# Designing a minibinder against caspase 10

The target is a segment of caspase 10 from boreoeutherian mammals, a protease involved in programmed cell death. The site is mostly helical and mixes hydrophobic side chains with serines and glutamates.

Target sequence: MSFQGQNCIPSSFANDSENFRRRLLAIDSQLGDKEVEQLKFLCQDFISQKKLEKSSSALDVFDHLMAKELLSEQDPFFLAELLYTMKQHLLLKYLSYRKEQVRSLLPTLKKLSPFRNLLYELSESIDTDILKEMSFIVKESLPKVQLETVSSNV

Starting binder, 78 residues: QEFTKEEYKELLNIVEIIRVFVKVAKKKGSKRAKKLIKIAKKLLKKILKIIKREGGKNGDKNSEFEKKIEKIIKEIFQ

In silico complex, binder last:
């Protein structure tokens, strides 16, 4: 399992790390702006808001996850959990997972909290345009002080 | 894996926002407003389902927040 010794490692092991980053690139290329925002939303409990605000691509988020040791070639499951939650099932192949395999492993390996999953499900059940319309209606009728309290949730 | 007190407070805030929205949208009475209310009620059903699933696991202090959220949701479905 250890590939840290460089003196005895064939060049193919060095290419395995390159291949992992290429697979992350392939995943990133399939994730548009909407999916990047979904990814950032799901990672709020693991990556600081300051770092997430500066992240403009999925690769930026992947770099932060790797820095926190939540994502590596040896343990890519948290990214598989994220993709599964986002319903990006076709991208799981880049991590060598199948949809059914991730589903069976989630009860023991899941890192997303039930609260984070709830909020994600809520945000996904509502169209962005509908959310804007609802927000406009609410802000139209609320006192300024209540709007400050309420807007921190959206 | 229970909701924390802070998470329940945030969830209560979300439910309160939805309550205000439904109240305002009912006053407008338009066809679009009625559709938006239907969507809001669907969100509340999701929240209630998940709270029942997670809260029934032994959160006795969290049951106060859960009951408050349930009461608000029931009032909205009036």
């Amino acid at each position: 399992m250890s590939f840290q010794g460089q003196n005895c490692i064939p060049s193919s092991f060095a290419n395995d790390s390159e291949n992992f980053r290429r697979r992350l690139l392939a995943i990133d290329s399939q994730l548009g702006d909407k999916e990047v925002e979904q990814l950032k939303f799901l990672c709020q409990d693991f990556i600081s808001q300051k770092k997430l605000e500066k992240s403009s691509s999925a690769l930026d988020v992947f770099d932060h996850l790797m820095a926190k040791e939540l994502l590596s070639e040896q343990d890519p499951f948290f990214l598989a959990e994220l993709l599964y939650t986002m319903k990006q099932h076709l991208l799981l192949k880049y991590l060598s997972y199948r949809k059914e395999q991730v589903r069976s492993l989630l009860p023991t390996l899941k890192k997303l909290s039930p609260f984070r999953n709830l909020l994600y499900e809520l945000s996904e059940s509502i169209d962005t345009d509908i959310l804007k319309e609802m927000s406009f209606i609410v802000k139209e009728s609320l006192p300024k002080v209540q709007l400050e309290t309420v807007s921190s949730n959206v | 894996q229970e909701f924390t007190k802070e998470e329940y407070k945030e969830l209560l805030n979300i439910v309160e926002i939805i309550r205000v929205f439904v109240k305002v949208a009912k006053k407008k009475g338009s066809k679009r407003a009625k559709k938006l209310i239907k969507i809001a009620k669907k969100l509340l059903k999701k929240i209630l389902k998940i709270i029942k699933r997670e809260g029934g696991k032994n959160g006795d202090k969290n049951s106060e927040f859960e009951k408050k959220i349930e009461k608000i949701i029931k009032e909205i479905f009036q």

Every structure and outcome here is a computed prediction, and none comes from an experiment. All replacements are in the binder, and each variant is built on the running best, initially the starting design.

## 1. Positions 3 and 32

Problem: Loop residue F3 rests on target P114 and F115, while R32 in helix 2 forms a salt bridge with target E133. What follows from F to A at position 3 and R to W at position 32?

Solution: The variant scores far below the start, with no reliable placement on the target. Losing the ring, the charge pair or both may be responsible.

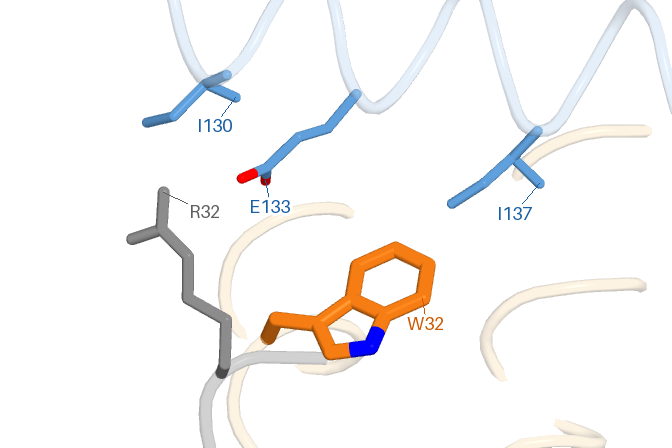
R to W at position 32 (old side chain gray, new orange) with target I130, E133 and I137 (blue). In every panel, a dashed line is a polar contact in that particular model; the text goes by what most predictions agree on, which may be fewer bonds.

## 2. Positions 14 and 36

Problem: I14 in helix 1 grazes target L119 and N153, and L36 in helix 2 lies against target E133 and M134. How do I to L at position 14 and L to S at position 36 fare?

Solution: They rank far lower, and the pose is uncertain. Serine may be too small and polar here, though its effect is not isolated.

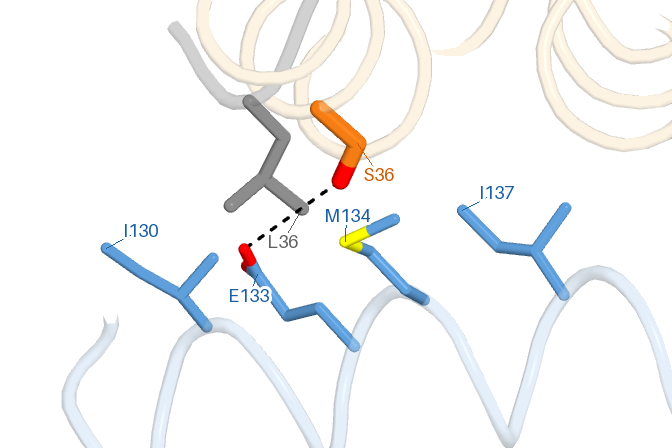
L to S at position 36, near target E133 and M134.

## 3. Position 10

Problem: E10 in helix 1 leans on target F115. Does E to L at position 10 matter?

Solution: The variant scores level with the start, which stays. Leucine meets the same ring without evident advantage.

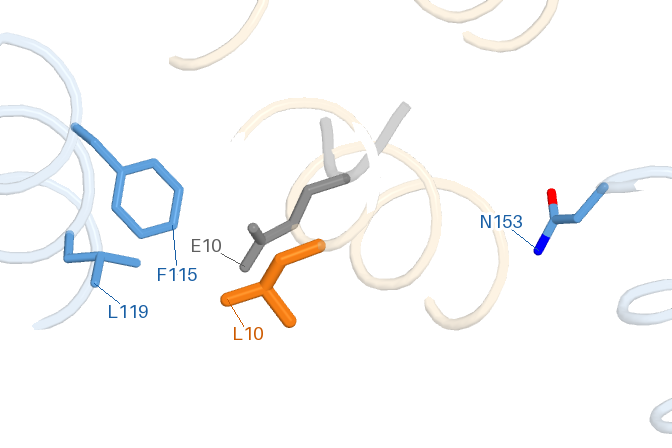
E to L at position 10, with target F115, L119 and N153.

## 4. Positions 14 and 36

Problem: I14 skims target L119 and N153, and L36 covers target E133 and M134. What about I to F at position 14 with L to R at position 36?

Solution: This pair underperforms in silico. Arginine could in principle pair with target E133, but no dependable pose emerges to explain the result.

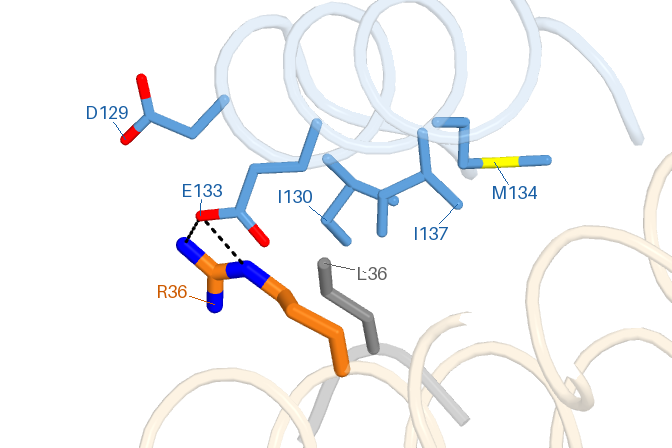
L to R at position 36, among target D129, E133 and M134.

## 5. Position 46

Problem: K46 in helix 2 lies against target L122 and S125. What does K to I at position 46 do?

Solution: It scores above the start and becomes the running best. Isoleucine keeps the contact with target L122, and a hydrocarbon probably suits that leucine better than a charged side chain does.

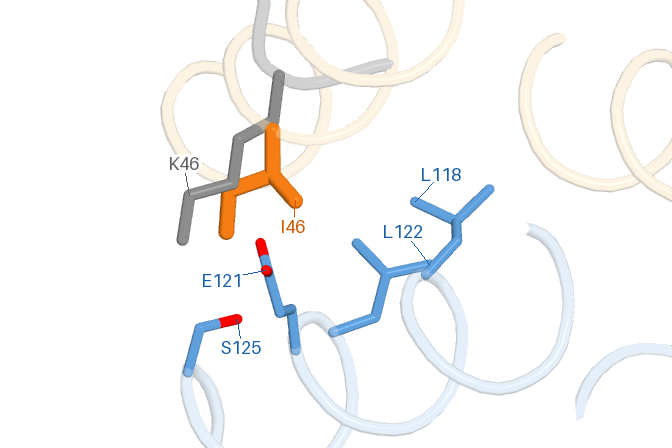
K to I at position 46, facing target L122 and S125.

## 6. Position 17

Problem: I17 in helix 1 now touches target L142, Q146 and V150. Where does I to F at position 17 rank?

Solution: It roughly ties with the running best and is set aside. The ring meets target M134, S135 and V138 instead, perhaps an even trade.

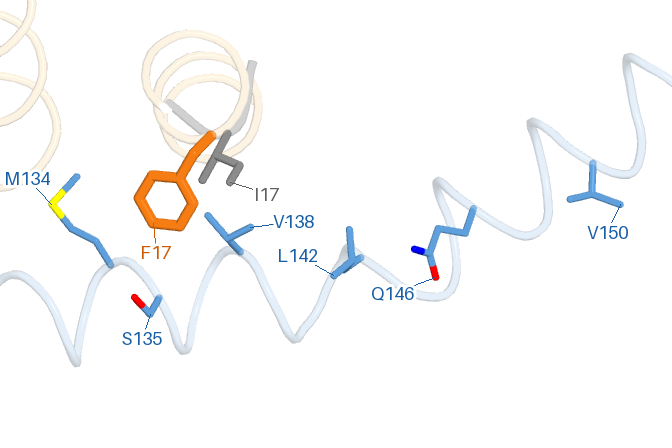
I to F at position 17, with target M134, V138, L142 and V150.

## 7. Positions 3 and 47

Problem: F3 covers target P114, F115 and L118, while I47 in helix 2 meets target L122. What comes of F to N at position 3 and I to V at position 47?

Solution: The variant ranks far lower and cannot be placed confidently. Both side chains shrink, which plausibly costs hydrophobic packing.

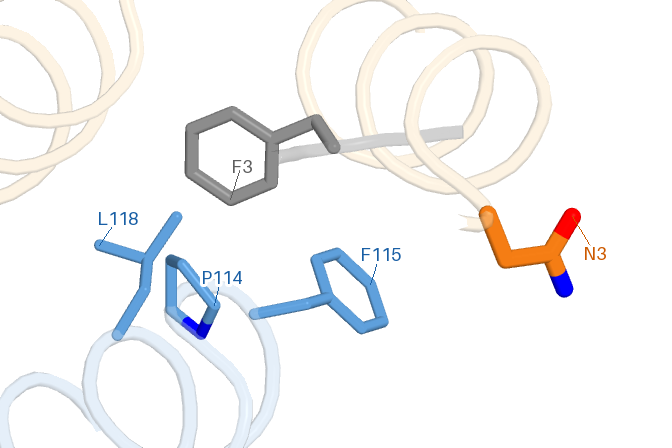
F to N at position 3, overlaid on the earlier pose beside target P114, F115 and L118.

## 8. Positions 36 and 54

Problem: In helix 2, L36 touches target E133 and E54 touches target P114. How do L to I at position 36 and E to R at position 54 compare?

Solution: They score far below the running best. I36 only brushes target I130 and E133, while binder R54 and Q1 both meet target P114. Looser packing at 36 or charge reversal at 54 could be the cause.

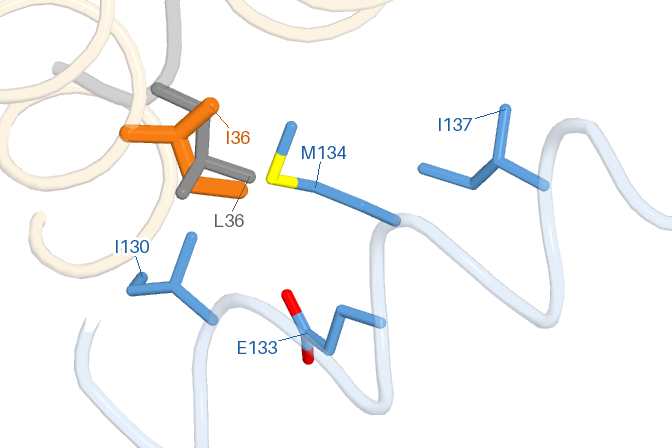
L to I at position 36, beside target I130 and E133.

## 9. Positions 3 and 7

Problem: F3 sits on target P114, F115 and L118, and E7 in helix 1 also meets target F115. What happens with F to Y at position 3 and E to I at position 7?

Solution: The variant underperforms heavily in silico, leaving no trustworthy pose. The added hydroxyl may fit this nonpolar patch poorly, or the glutamate may be needed.

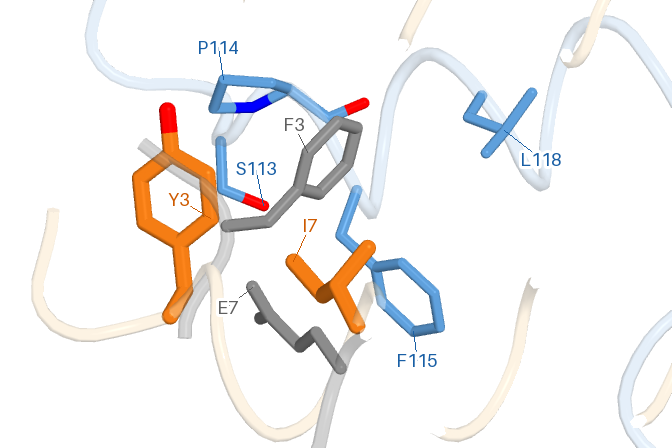
F to Y at position 3 and E to I at position 7, overlaid on the earlier pose near target P114 and F115.

## 10. Positions 32 and 46

Problem: R32 pairs with target E133, and I46 contacts target L122. What is the effect of R to N at position 32 with I to H at position 46?

Solution: The design ranks far lower and its pose moves. N32 hydrogen-bonds to target E133, H46 meets target L118, and binder I39 and E54 lose target I126 and P114, respectively. Giving up both a salt bridge and an aliphatic contact may unsettle helix 2.

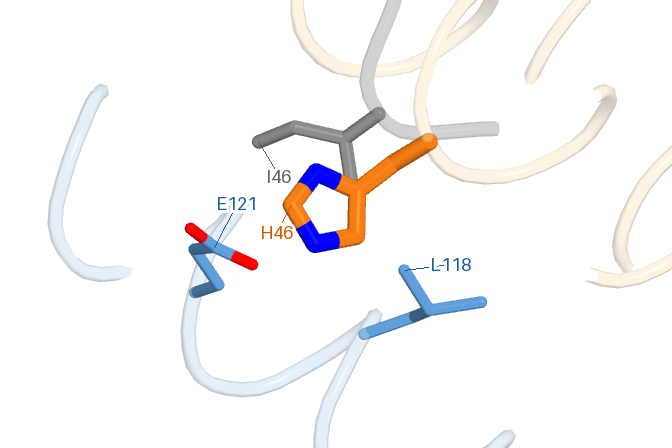
I to H at position 46 near target L118 and E121, with the old binder overlaid on the new pose.

## 11. Positions 10 and 24

Problem: In helix 1, E10 now only grazes target F115 and T149, while V24 rests on target I137. What do E to I at position 10 and V to E at position 24 bring?

Solution: Together they outperform the running best in silico, and both carry forward. I10 and binder L11 contact target F115, and E24 reaches target S141, although binder L36 and I39 lose some packing. The gain may come from matching nonpolar with nonpolar and polar with polar. Since leucine at 10 makes little difference, hydrophobicity there is not a sufficient explanation.

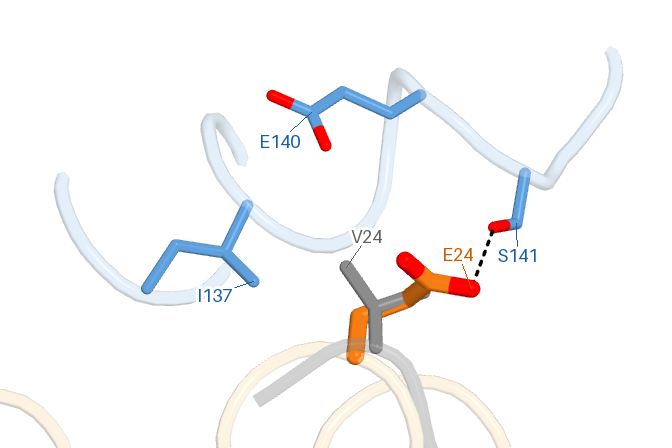
V to E at position 24, with target I137, E140 and S141.

## 12. Positions 11 and 39

Problem: L11 in helix 1 contacts target F115 and L118, and I39 in helix 2 contacts target I130. Where do L to R at position 11 and I to W at position 39 lead?

Solution: The variant scores far below the running best, without a credible pose. A charge in a hydrophobic patch and a bulky indole are both plausible causes.

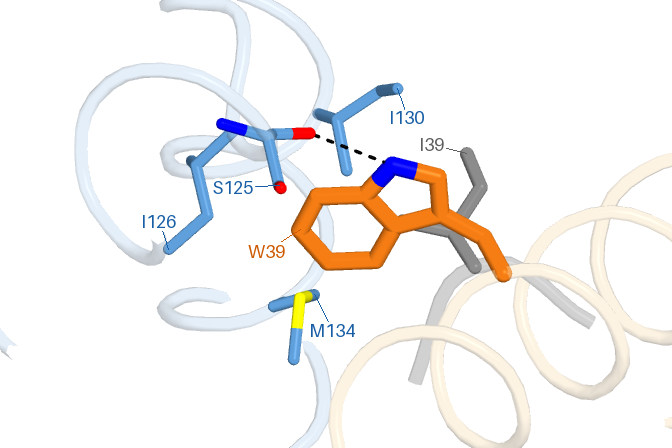
I to W at position 39, among target I126, I130 and M134.

## 13. Positions 43 and 54

Problem: L43 in helix 2 touches target L122 and I126, while E54 meets target P114 and forms a salt bridge with target K110. What about L to F at position 43 and E to D at position 54?

Solution: They rank far lower. Those contacts persist and F43 adds target S125, while binder Q1 loses a hydrogen bond to the backbone of target S113. The contacts do not explain so large a drop.

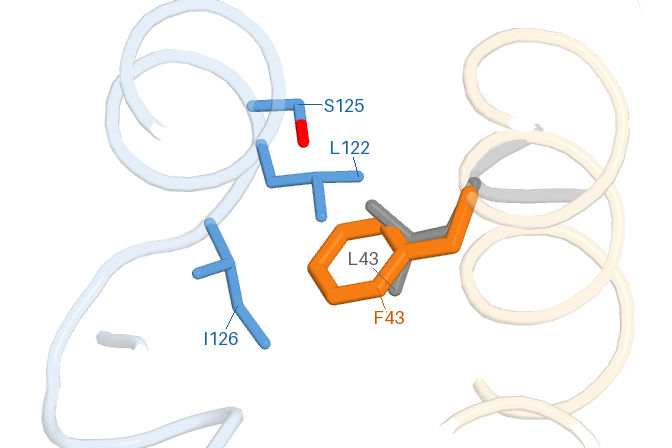
L to F at position 43, facing target L122, S125 and I126.

## 14. Positions 17 and 43

Problem: I17 lies on target V138 and L142, and L43 on target L122 and I126. How does I to F at position 17 fare alongside L to M at position 43?

Solution: The pair ranks higher and gives the new running best. F17 keeps both neighbors and adds target L131, M134, S135, L147 and V150. M43 retains leucine's partners, binder I10 gains target T149, and binder I14 gains target L122 and V154. Binder Q1 loses its hydrogen bond here too. Since F17 alone is neutral in variant 6, flexible methionine or the intervening replacements at 10 and 24 may help the ring settle.

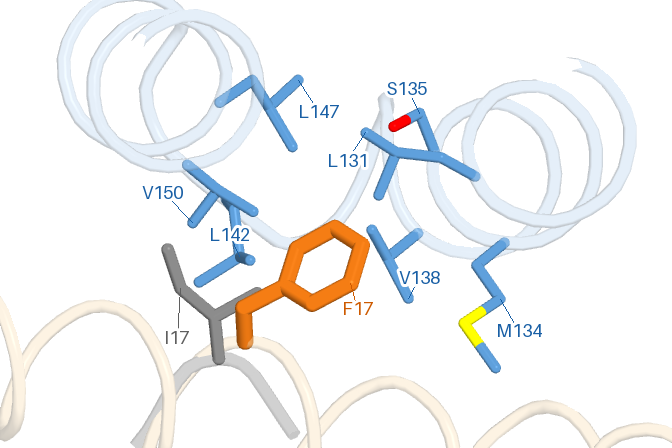
I to F at position 17, among target L131, M134, V138, L147 and V150.

## 15. Positions 20 and 49

Problem: V20 in helix 1 touches target V138 and L142, and K49 in helix 2 forms a salt bridge with target E121. Do V to T at position 20 and K to R at position 49 change anything?

Solution: The ranking hardly moves, and neither is kept. Their contacts survive, and binder R32 gains packing against target E133. Threonine's similar shape and arginine's matching charge probably explain the tolerance.

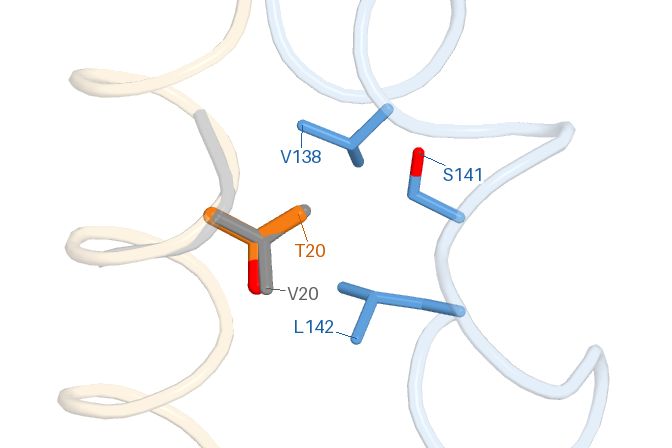
V to T at position 20, beside target V138, S141 and L142.

## 16. Position 16

Problem: E16 in helix 1 makes only glancing contact with target Q146. What does E to M at position 16 do?

Solution: It scores below the running best. Methionine finds no stable partner, binder I10 loses target T149 and N153, and binder I14 loses target L122. Glutamate may indirectly help position helix 1.

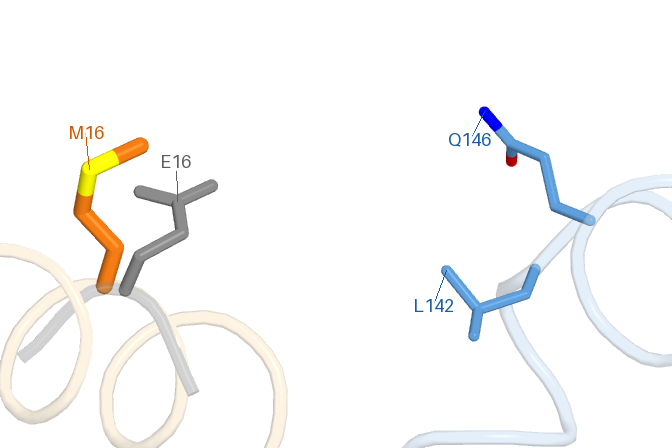
E to M at position 16, near target L142 and Q146.

## What the predictions favor

Variant 14 is the overall best and ranks far higher than the start, with I10, F17, E24, M43 and I46 as its new residues.

Final sequence: QEFTKEEYKILLNIVEFIRVFVKEAKKKGSKRAKKLIKIAKKMLKIILKIIKREGGKNGDKNSEFEKKIEKIIKEIFQ

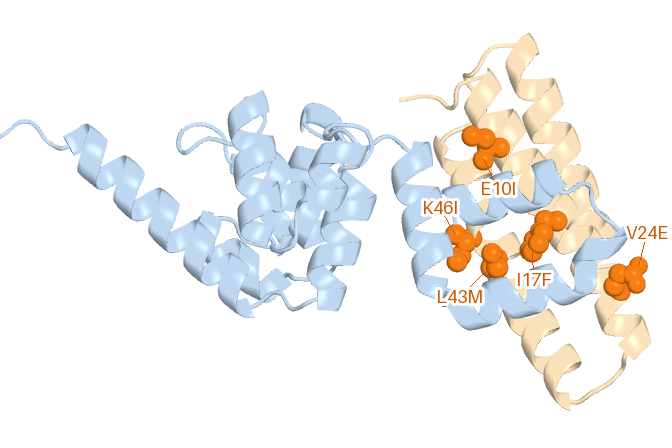
The final complex, with the target pale blue, the binder pale orange and side chains that differ from the start as orange spheres.

The predictions favor a broad hydrophobic face. Binder F3, I10 and L11 cover the patch around target F115. Aromatic F17 and F21 meet target M134 and V138, though the ring at 17 accompanies a gain only alongside other replacements. On helix 2, nonpolar M43, I46 and I47 gather around target L122, and isoleucine at 46 is the only replacement that ranks higher on its own.

Around this face, the models favor polar partners: binder R32 with target E133, binder K49 with target E121, and binder E24 hydrogen-bonded to target S141.

They disfavor methionine in place of E16. Variants that replace F3, R32 or L36, put a charge at 11, or add large rings at 39 or 43 also rank lower, although each carries a second replacement that may account for the loss.